Antibody Fv design against Q10081

An arginine sits on a helix of the target, UniProt Q10081, one turn along from a proline. It offers a binder both a positive charge to pair with and a flat guanidinium group to pack against. The binder here is an antibody Fv, made of heavy (HC) and light (LC) variable domains. All structures and effects described come from computational prediction, not measurement.

Target sequence: MSNLEFVYKYFNSLDVKELYDIYLLRTNVFVVEQKCAYPEVDEIDLKCGHLMLRNANGKLVAYARLIPEQQQTVRIGRVVVDPDERKNGYGRKLMLQALETSKQEFSSSKTFVLSSQEYAQPLYRSVGFKKCSDAYLEDGIPHVEMRLEL

Starting Fv: VH: QVQLVQSGAEVKKPGSSVKVSCKASGYTFTDYYMHWVRQAPGQGLEWIGAIDPSDSYTDYNQKFKGRATITADKSTSTAYMELSSLRSEDTAVYYCARYWEDTYMVPFDYWGQGTLVTVSS VL: QIQLTQSPSSLSASVGDRVTITCSASQSISYMYWYQQKPGKAPKAWIYGASSLESGVPSRFSGSGSGTDYTLTISSLQPEDFATYYCQQYSSYPLTFGGGTKVEIK

This is the structural model for those sequences.
Amino acid sequence: MSNLEFVYKYFNSLDVKELYDIYLLRTNVFVVEQKCAYPEVDEIDLKCGHLMLRNANGKLVAYARLIPEQQQTVRIGRVVVDPDERKNGYGRKLMLQALETSKQEFSSSKTFVLSSQEYAQPLYRSVGFKKCSDAYLEDGIPHVEMRLEL
Amino acid sequence: QVQLVQSGAEVKKPGSSVKVSCKASGYTFTDYYMHWVRQAPGQGLEWIGAIDPSDSYTDYNQKFKGRATITADKSTSTAYMELSSLRSEDTAVYYCARYWEDTYMVPFDYWGQGTLVTVSS
Amino acid sequence: QIQLTQSPSSLSASVGDRVTITCSASQSISYMYWYQQKPGKAPKAWIYGASSLESGVPSRFSGSGSGTDYTLTISSLQPEDFATYYCQQYSSYPLTFGGGTKVEIK
Repeated sequence: MSNLEFVYKYFNSLDVKELYDIYLLRTNVFVVEQKCAYPEVDEIDLKCGHLMLRNANGKLVAYARLIPEQQQTVRIGRVVVDPDERKNGYGRKLMLQALETSKQEFSSSKTFVLSSQEYAQPLYRSVGFKKCSDAYLEDGIPHVEMRLEL
Repeated sequence: QVQLVQSGAEVKKPGSSVKVSCKASGYTFTDYYMHWVRQAPGQGLEWIGAIDPSDSYTDYNQKFKGRATITADKSTSTAYMELSSLRSEDTAVYYCARYWEDTYMVPFDYWGQGTLVTVSS
Repeated sequence: QIQLTQSPSSLSASVGDRVTITCSASQSISYMYWYQQKPGKAPKAWIYGASSLESGVPSRFSGSGSGTDYTLTISSLQPEDFATYYCQQYSSYPLTFGGGTKVEIK
């Protein structure tokens, strides 16, 4: 099959084309497709790691950000797969790599967390996350907190 | 190729229980949620619940909580749905359906053939 | 729980007609899914993510919408398109389906 490449960079190491690709993918899915009217680009982007999955043609097909938090915790956020690249297993591949990269880059980390829309729980469960809250509304859409402990 | 093969039709009396099976093949059973959906004659679709076969975690439609029990047997790649305290309005075709994990944007991609459960005195 | 109201409940149309089916959610959802069901058969996945066609679905089908209002459109109805179409949401448990739209050929 095609060659897939993971690229991980802290914000200050991103080049302008990488930043453009990340924001294009995130805004097309979260803002345009999902109609989430909140600040998609935020200051957290300046202080976190950015995990990119590219195909053999160099297209950014999946993305997540890795946010170190207090108490040996890493938050995985902005998990997204390009709409035309869905059904290729890239979401699961991305999450497995996000966990491996987090262990390497944040070696003291013991806890991983994320806020999941209810439909996305099966993906996160497939890599070891478990629901740890009741559903709550975020911009009118039900979410649950999910957690994985090492 | 993915297949979901369900147990045969059943005729039950009010107040009894039914257990429908769904045997999966052609994929790794524990990697995908299994859902149960029913359809009363001439009517639409109603979700009953789901199970993660890897650890037997379940979610239920509250309408059926207390009456529906969804289980999975990893060794035979078979999911089960048991409905107790049957009433005439439980007469329906019961389907198992696989949730396509690698899209998380599913529709239910594979469905069993359906199991007709008729509740009559 | 999120209620899905499908309109119309049934329709009759001629081969070649443009057909539009609507599905309204009681609150905002991220994605709408559509299924085609023929008599005596299990439903088939038809449209996912509001607008993406499942493999093997003819290009005369399209899906659109966001928030609470979604549509399925058949640009030029064919004899094989008579079926019942259901919308479905997976934004919140319990998962819910629309009441269905039966499409009949005149």

Numbering is sequential along each chain, which makes the arginine R125. Binder residues carry HC or LC, and unprefixed residues belong to the target. Each mutant is compared with its parent, the best design so far. The first parent is the starting Fv, which cannot be placed on the target with confidence.

Binding is evaluated for HC Y99E with HC D102E, which together are predicted to neither help nor hurt. Both lie in CDR-H3. In the mutant, HC E99 rests against P122 and HC E102 against G89, but these contacts bring no overall advantage, and the parent stays.

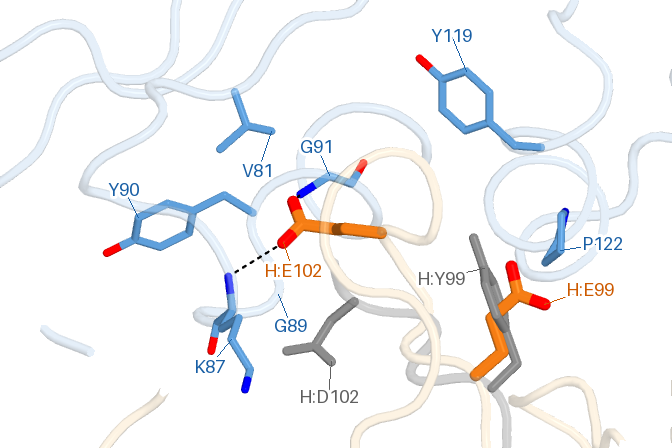
HC Y99E and HC D102E near target G89, Y119 and P122, with old side chains gray, new ones orange and target residues blue. Each close-up shows one of several predicted models, with close polar atoms joined by dashes; the text goes by what most predictions agree on, which may be fewer bonds.

Here HC D55E is examined, and predicted binding is diminished. The mutation keeps the charge at this CDR-H2 position and adds a methylene. Neither parent nor mutant has a reliable placement, so contacts cannot explain the decline.

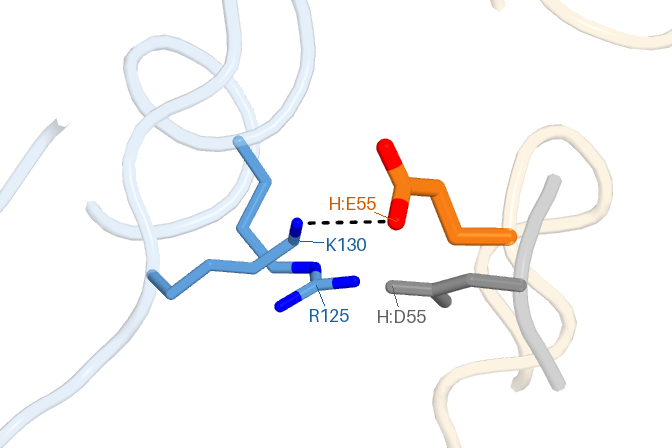
HC D55E with target R125 and K130.

HC Y99E combined with LC G49D is computed to be favorable. The Fv now adopts a defined pose, with HC E99 again against P122. In CDR-L2, LC D49 lies against R86 and forms a salt bridge with it, although it also comes close to the negative charge of E33. The new ion pair may help settle the Fv, but neither mutation is tested alone. Both are carried forward.

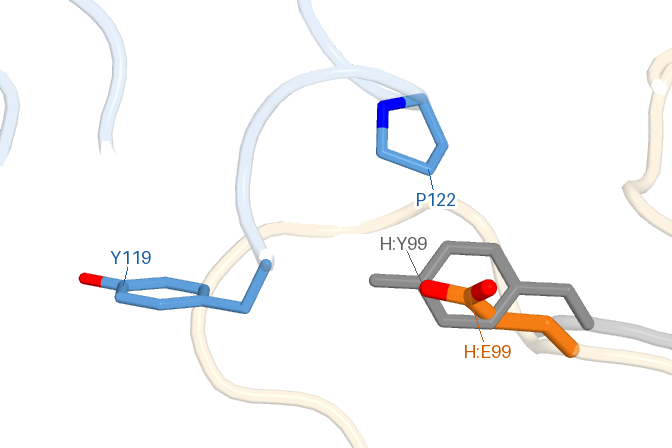
HC Y99E with target Y119 and P122.

Swap in HC D102L and LC S30Y, and the Fv is predicted to be a much weaker binder. In the parent, HC D102 sits against G89 and hydrogen-bonds to the backbone of G89 and G91, while LC S30 in CDR-L1 touches Q34. The mutant has no dependable pose. Leucine cannot accept those hydrogen bonds and tyrosine may crowd Q34, so either could be responsible.

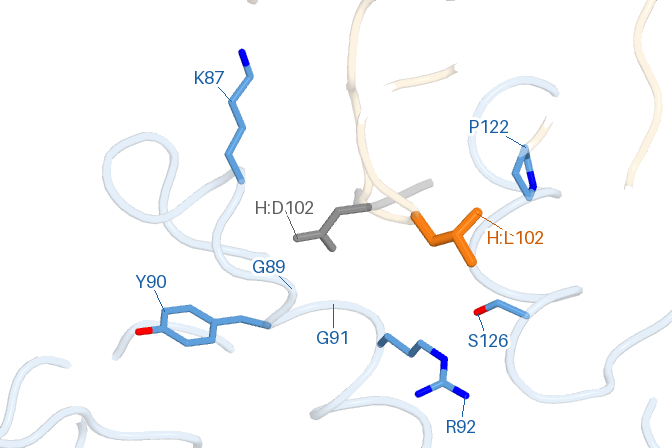
HC D102L with target G89, G91 and R92.

With HC D102S alone, modelled binding comes out far weaker than for the parent, and the pose again becomes uncertain. Serine is polar, but shorter than aspartate and uncharged. This suggests that the parent relies on a carboxylate that can reach the backbone at G89 and G91.

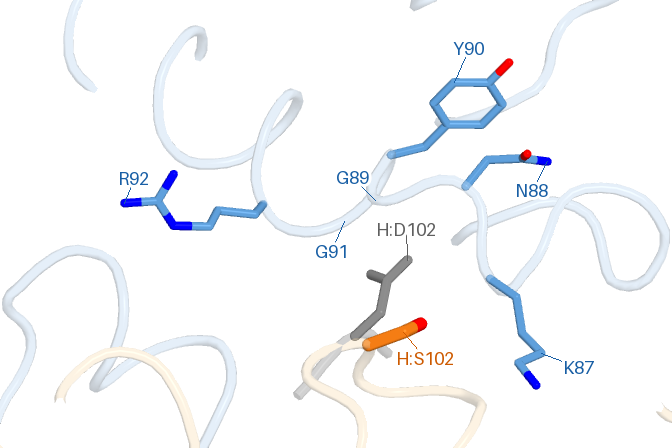
HC D102S beside the target stretch from K87 to R92.

Two changes are made, HC Y104W and the reversion LC D49G, and the predicted outcome is an improvement. HC Y104 lies against V81, R86 and Y119, whereas the larger HC W104 reaches a more hydrophobic group: V79, Y119, A120, L123 and Y124. LC G49 only grazes E33, giving up both the R86 salt bridge and the close approach of like charges. Elsewhere, HC D59 pairs with K131, LC S30 hydrogen-bonds to Q117 and LC Y31 to E33, while HC D52 stops packing against R125. Better burial and reduced repulsion may both contribute. This mutant becomes the parent.

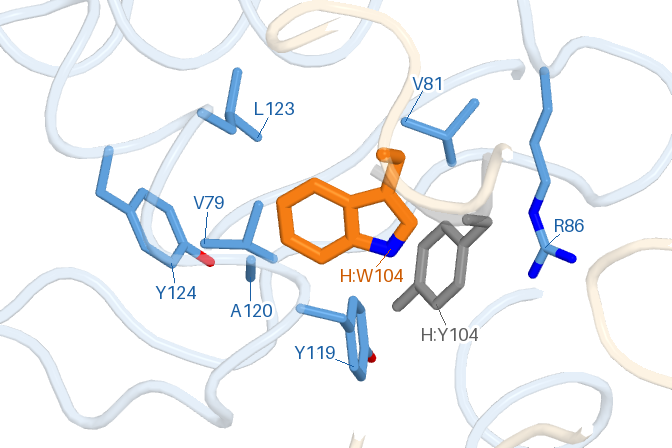
HC Y104W among target V79, V81, R86, Y119, A120, L123 and Y124.

Binding is evaluated for HC A50E with HC T103L, a pair predicted to hurt. In CDR-H2, HC A50 has no lasting contact, while HC E50 forms a salt bridge with R125. In CDR-H3, HC T103 touches K87, while HC L103 meets Y119, A120 and L123. The pose shifts: HC D52 and HC D55 lose their salt bridges to R125, HC D52 turns to K130, and HC Y33 leaves P122. The new contacts apparently do not repay those displaced.

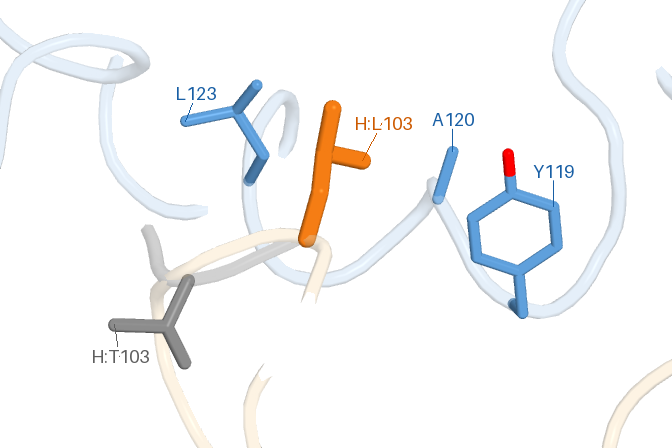
HC T103L with target Y119, A120 and L123, the old binder overlaid on the new pose.

Here HC A50E, HC S54Y and HC W104Y are examined, and computed binding is diminished. HC E50 only brushes R125 and HC Y54 only brushes K130, at positions that had no stable contact before. HC Y104 lies against V81 and R86, leaving the tryptophan's hydrophobic patch. R125 gains HC E99 as a partner but loses HC D52 and HC D55. The cost cannot be assigned to any one mutation.

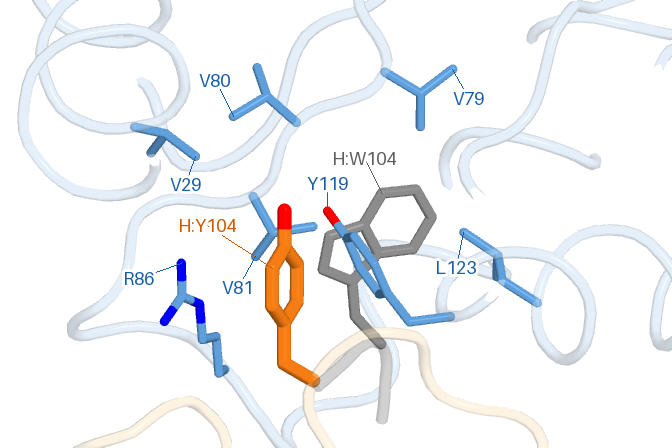
HC W104Y with target V79, V81, R86, Y119 and L123.

HC W104Y together with HC M105E is predicted to be strongly unfavorable. HC Y104 keeps Y119 but trades the tryptophan's other neighbors for V29, R86 and a hydrogen bond to Q34. HC M105 rests on R86 and Y119, whereas HC E105 rests on R86 and K87 and hydrogen-bonds to the K87 backbone. No salt bridge forms despite these basic neighbors. Replacing nonpolar packing with an unpaired charge may be costly, though the contacts do not clearly explain so large a drop.

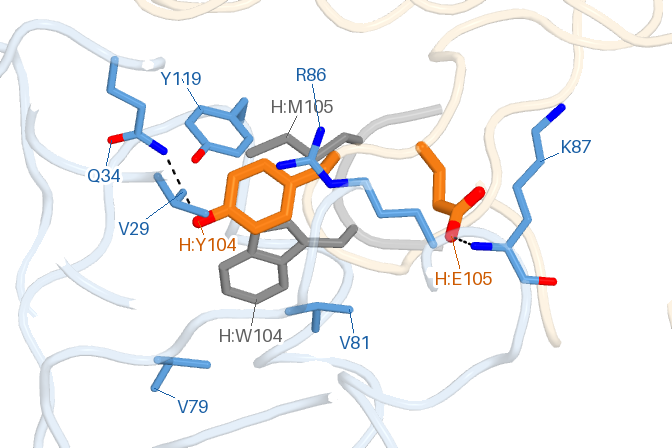
HC W104Y and HC M105E with target V29, Q34, R86, K87 and Y119.

Swap in HC Y33W and HC T103L, and the Fv is expected to be a slightly stronger binder. In CDR-H1, HC W33 keeps the tyrosine's packing against P122 and R125 but loses its hydrogen bond to R125. HC L103 leaves K87 for A120 and L123, which suit an aliphatic side chain. HC W104 moves off A120, L123 and Y124 onto V80 and R86, and HC D102 gains a hydrogen bond to the G89 backbone. Much of the packing is simply redistributed, perhaps explaining the small gain. Both mutations are carried forward.

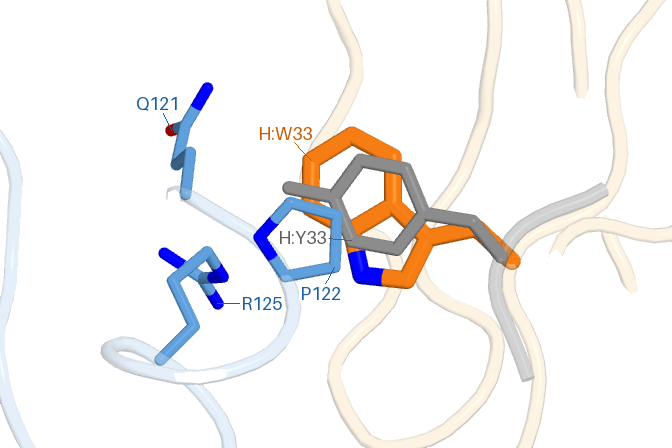
HC Y33W with target Q121, P122 and R125.

With HC W33Y, HC A50E and HC W104Y, predicted binding comes out probably weaker than for the parent. HC Y33 retains R125 but not P122, and HC E50 scarcely reaches R125. HC Y104 keeps V81 and R86, exchanges V80 for Y119, and hydrogen-bonds to the V81 backbone. R125 again trades HC D52 and HC D55 for HC E99. A poorly paired HC E50 may be a burden, but the evidence is mixed. The parent stays.

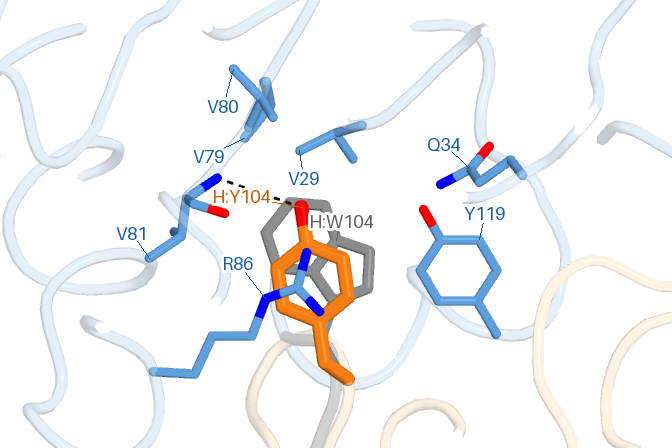
HC W104Y with target V80, V81, R86 and Y119.

Four changes are made: HC W33Y, HC A50E, HC L103E and HC W104Y. The computed outcome is a slight improvement. HC Y33 gives up P122 but packs against R125 and hydrogen-bonds to it, and HC E50 makes a salt bridge to R125 that alanine cannot. HC E103 adds Y119 to the leucine's contacts with A120 and L123. HC Y104 leaves V80, keeps V81 and R86, and bonds to the V81 backbone. HC D102 loses its hydrogen bond to G89, as does LC S91 to Q117 and E118.

Only HC L103E separates this mutant from the previous one, so glutamate appears preferable to leucine in this background. Its methylenes can still pack, and its charge may suit the start of the helix around Y119 and A120. This mutant becomes the parent.

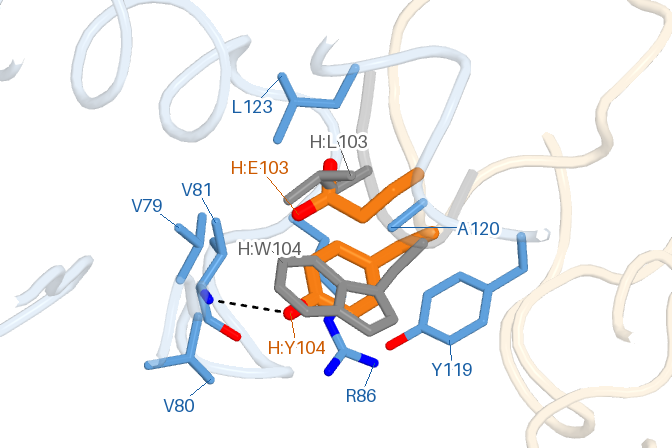
HC L103E and HC W104Y with target V81, R86, Y119, A120 and L123.

Binding is evaluated for LC S55Q, which probably hurts in the prediction. LC S55 grazes K87, while the longer glutamine finds no consistent partner. HC E103 gains contacts with R86 and K87, but HC E99 leaves P122 and HC E101 leaves S126. Any penalty may therefore be indirect, arising through CDR-H3.

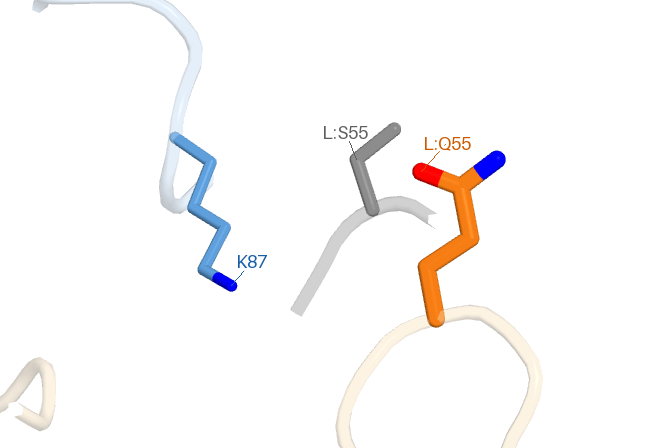
LC S55Q with target K87.

Here LC S52E is examined, and modelled binding is diminished. Neither side chain stays in contact with the target. Elsewhere, HC Y104 trades packing against V81 for L123, HC E99 leaves P122, and LC Y93 gains a hydrogen bond to Q121. No direct contact explains the loss, and the mutation is not kept.

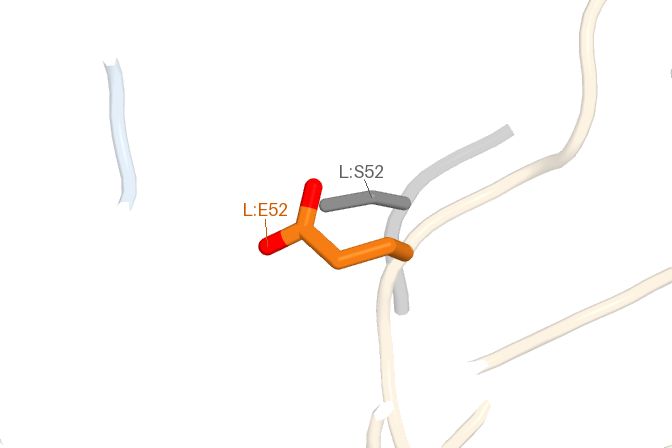
LC S52E, with no target residue near enough to draw.

The best design overall carries HC A50E, HC Y99E and HC T103E relative to the start, with LC unchanged. It is predicted to bind far better than the starting Fv, with moderate confidence in the modelled interface.

Final Fv: VH: QVQLVQSGAEVKKPGSSVKVSCKASGYTFTDYYMHWVRQAPGQGLEWIGEIDPSDSYTDYNQKFKGRATITADKSTSTAYMELSSLRSEDTAVYYCAREWEDEYMVPFDYWGQGTLVTVSS VL: QIQLTQSPSSLSASVGDRVTITCSASQSISYMYWYQQKPGKAPKAWIYGASSLESGVPSRFSGSGSGTDYTLTISSLQPEDFATYYCQQYSSYPLTFGGGTKVEIK

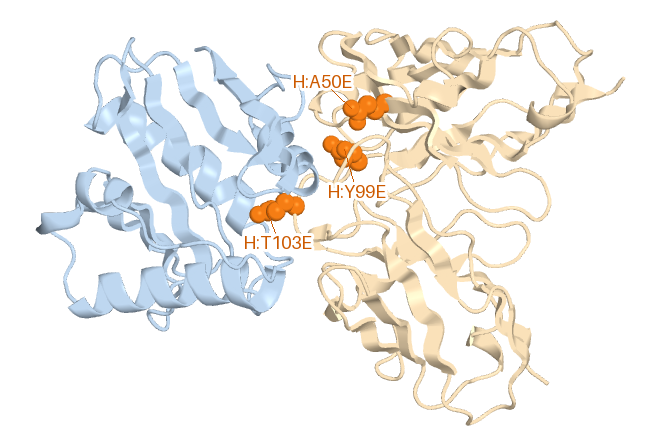
The final complex, with the target pale blue, the Fv pale orange and side chains that differ from the start as orange spheres.

The predictions favor acidic HC loops facing the target's basic residues. HC E50 and HC E99 pair with R125, HC D52 and HC D55 with K130, HC D59 with K131, and HC E101 with R92. Tyrosines complete the setting of R125, with hydrogen bonds from HC Y33, LC Y90 and LC Y93, although tryptophan is also accommodated at HC 33. Beside this network, the predictions favor glutamate at HC 103 against Y119, A120 and L123, an aromatic ring at HC 104 near V81 and R86, and keeping methionine at HC 105 by K87. LC Y31 and LC Y90 add aromatic packing around Y119.

Extra negative charge is not favored everywhere. HC E50 is part of a predicted gain only alongside HC E103, and mutants with glutamate at HC 55, HC 105 or LC 52 fare worse. The predictions also argue against neutral replacements for HC D102, at least while it holds the backbone at G89 and G91, and offer no support for lengthening the peripheral serines at LC 52 and LC 55.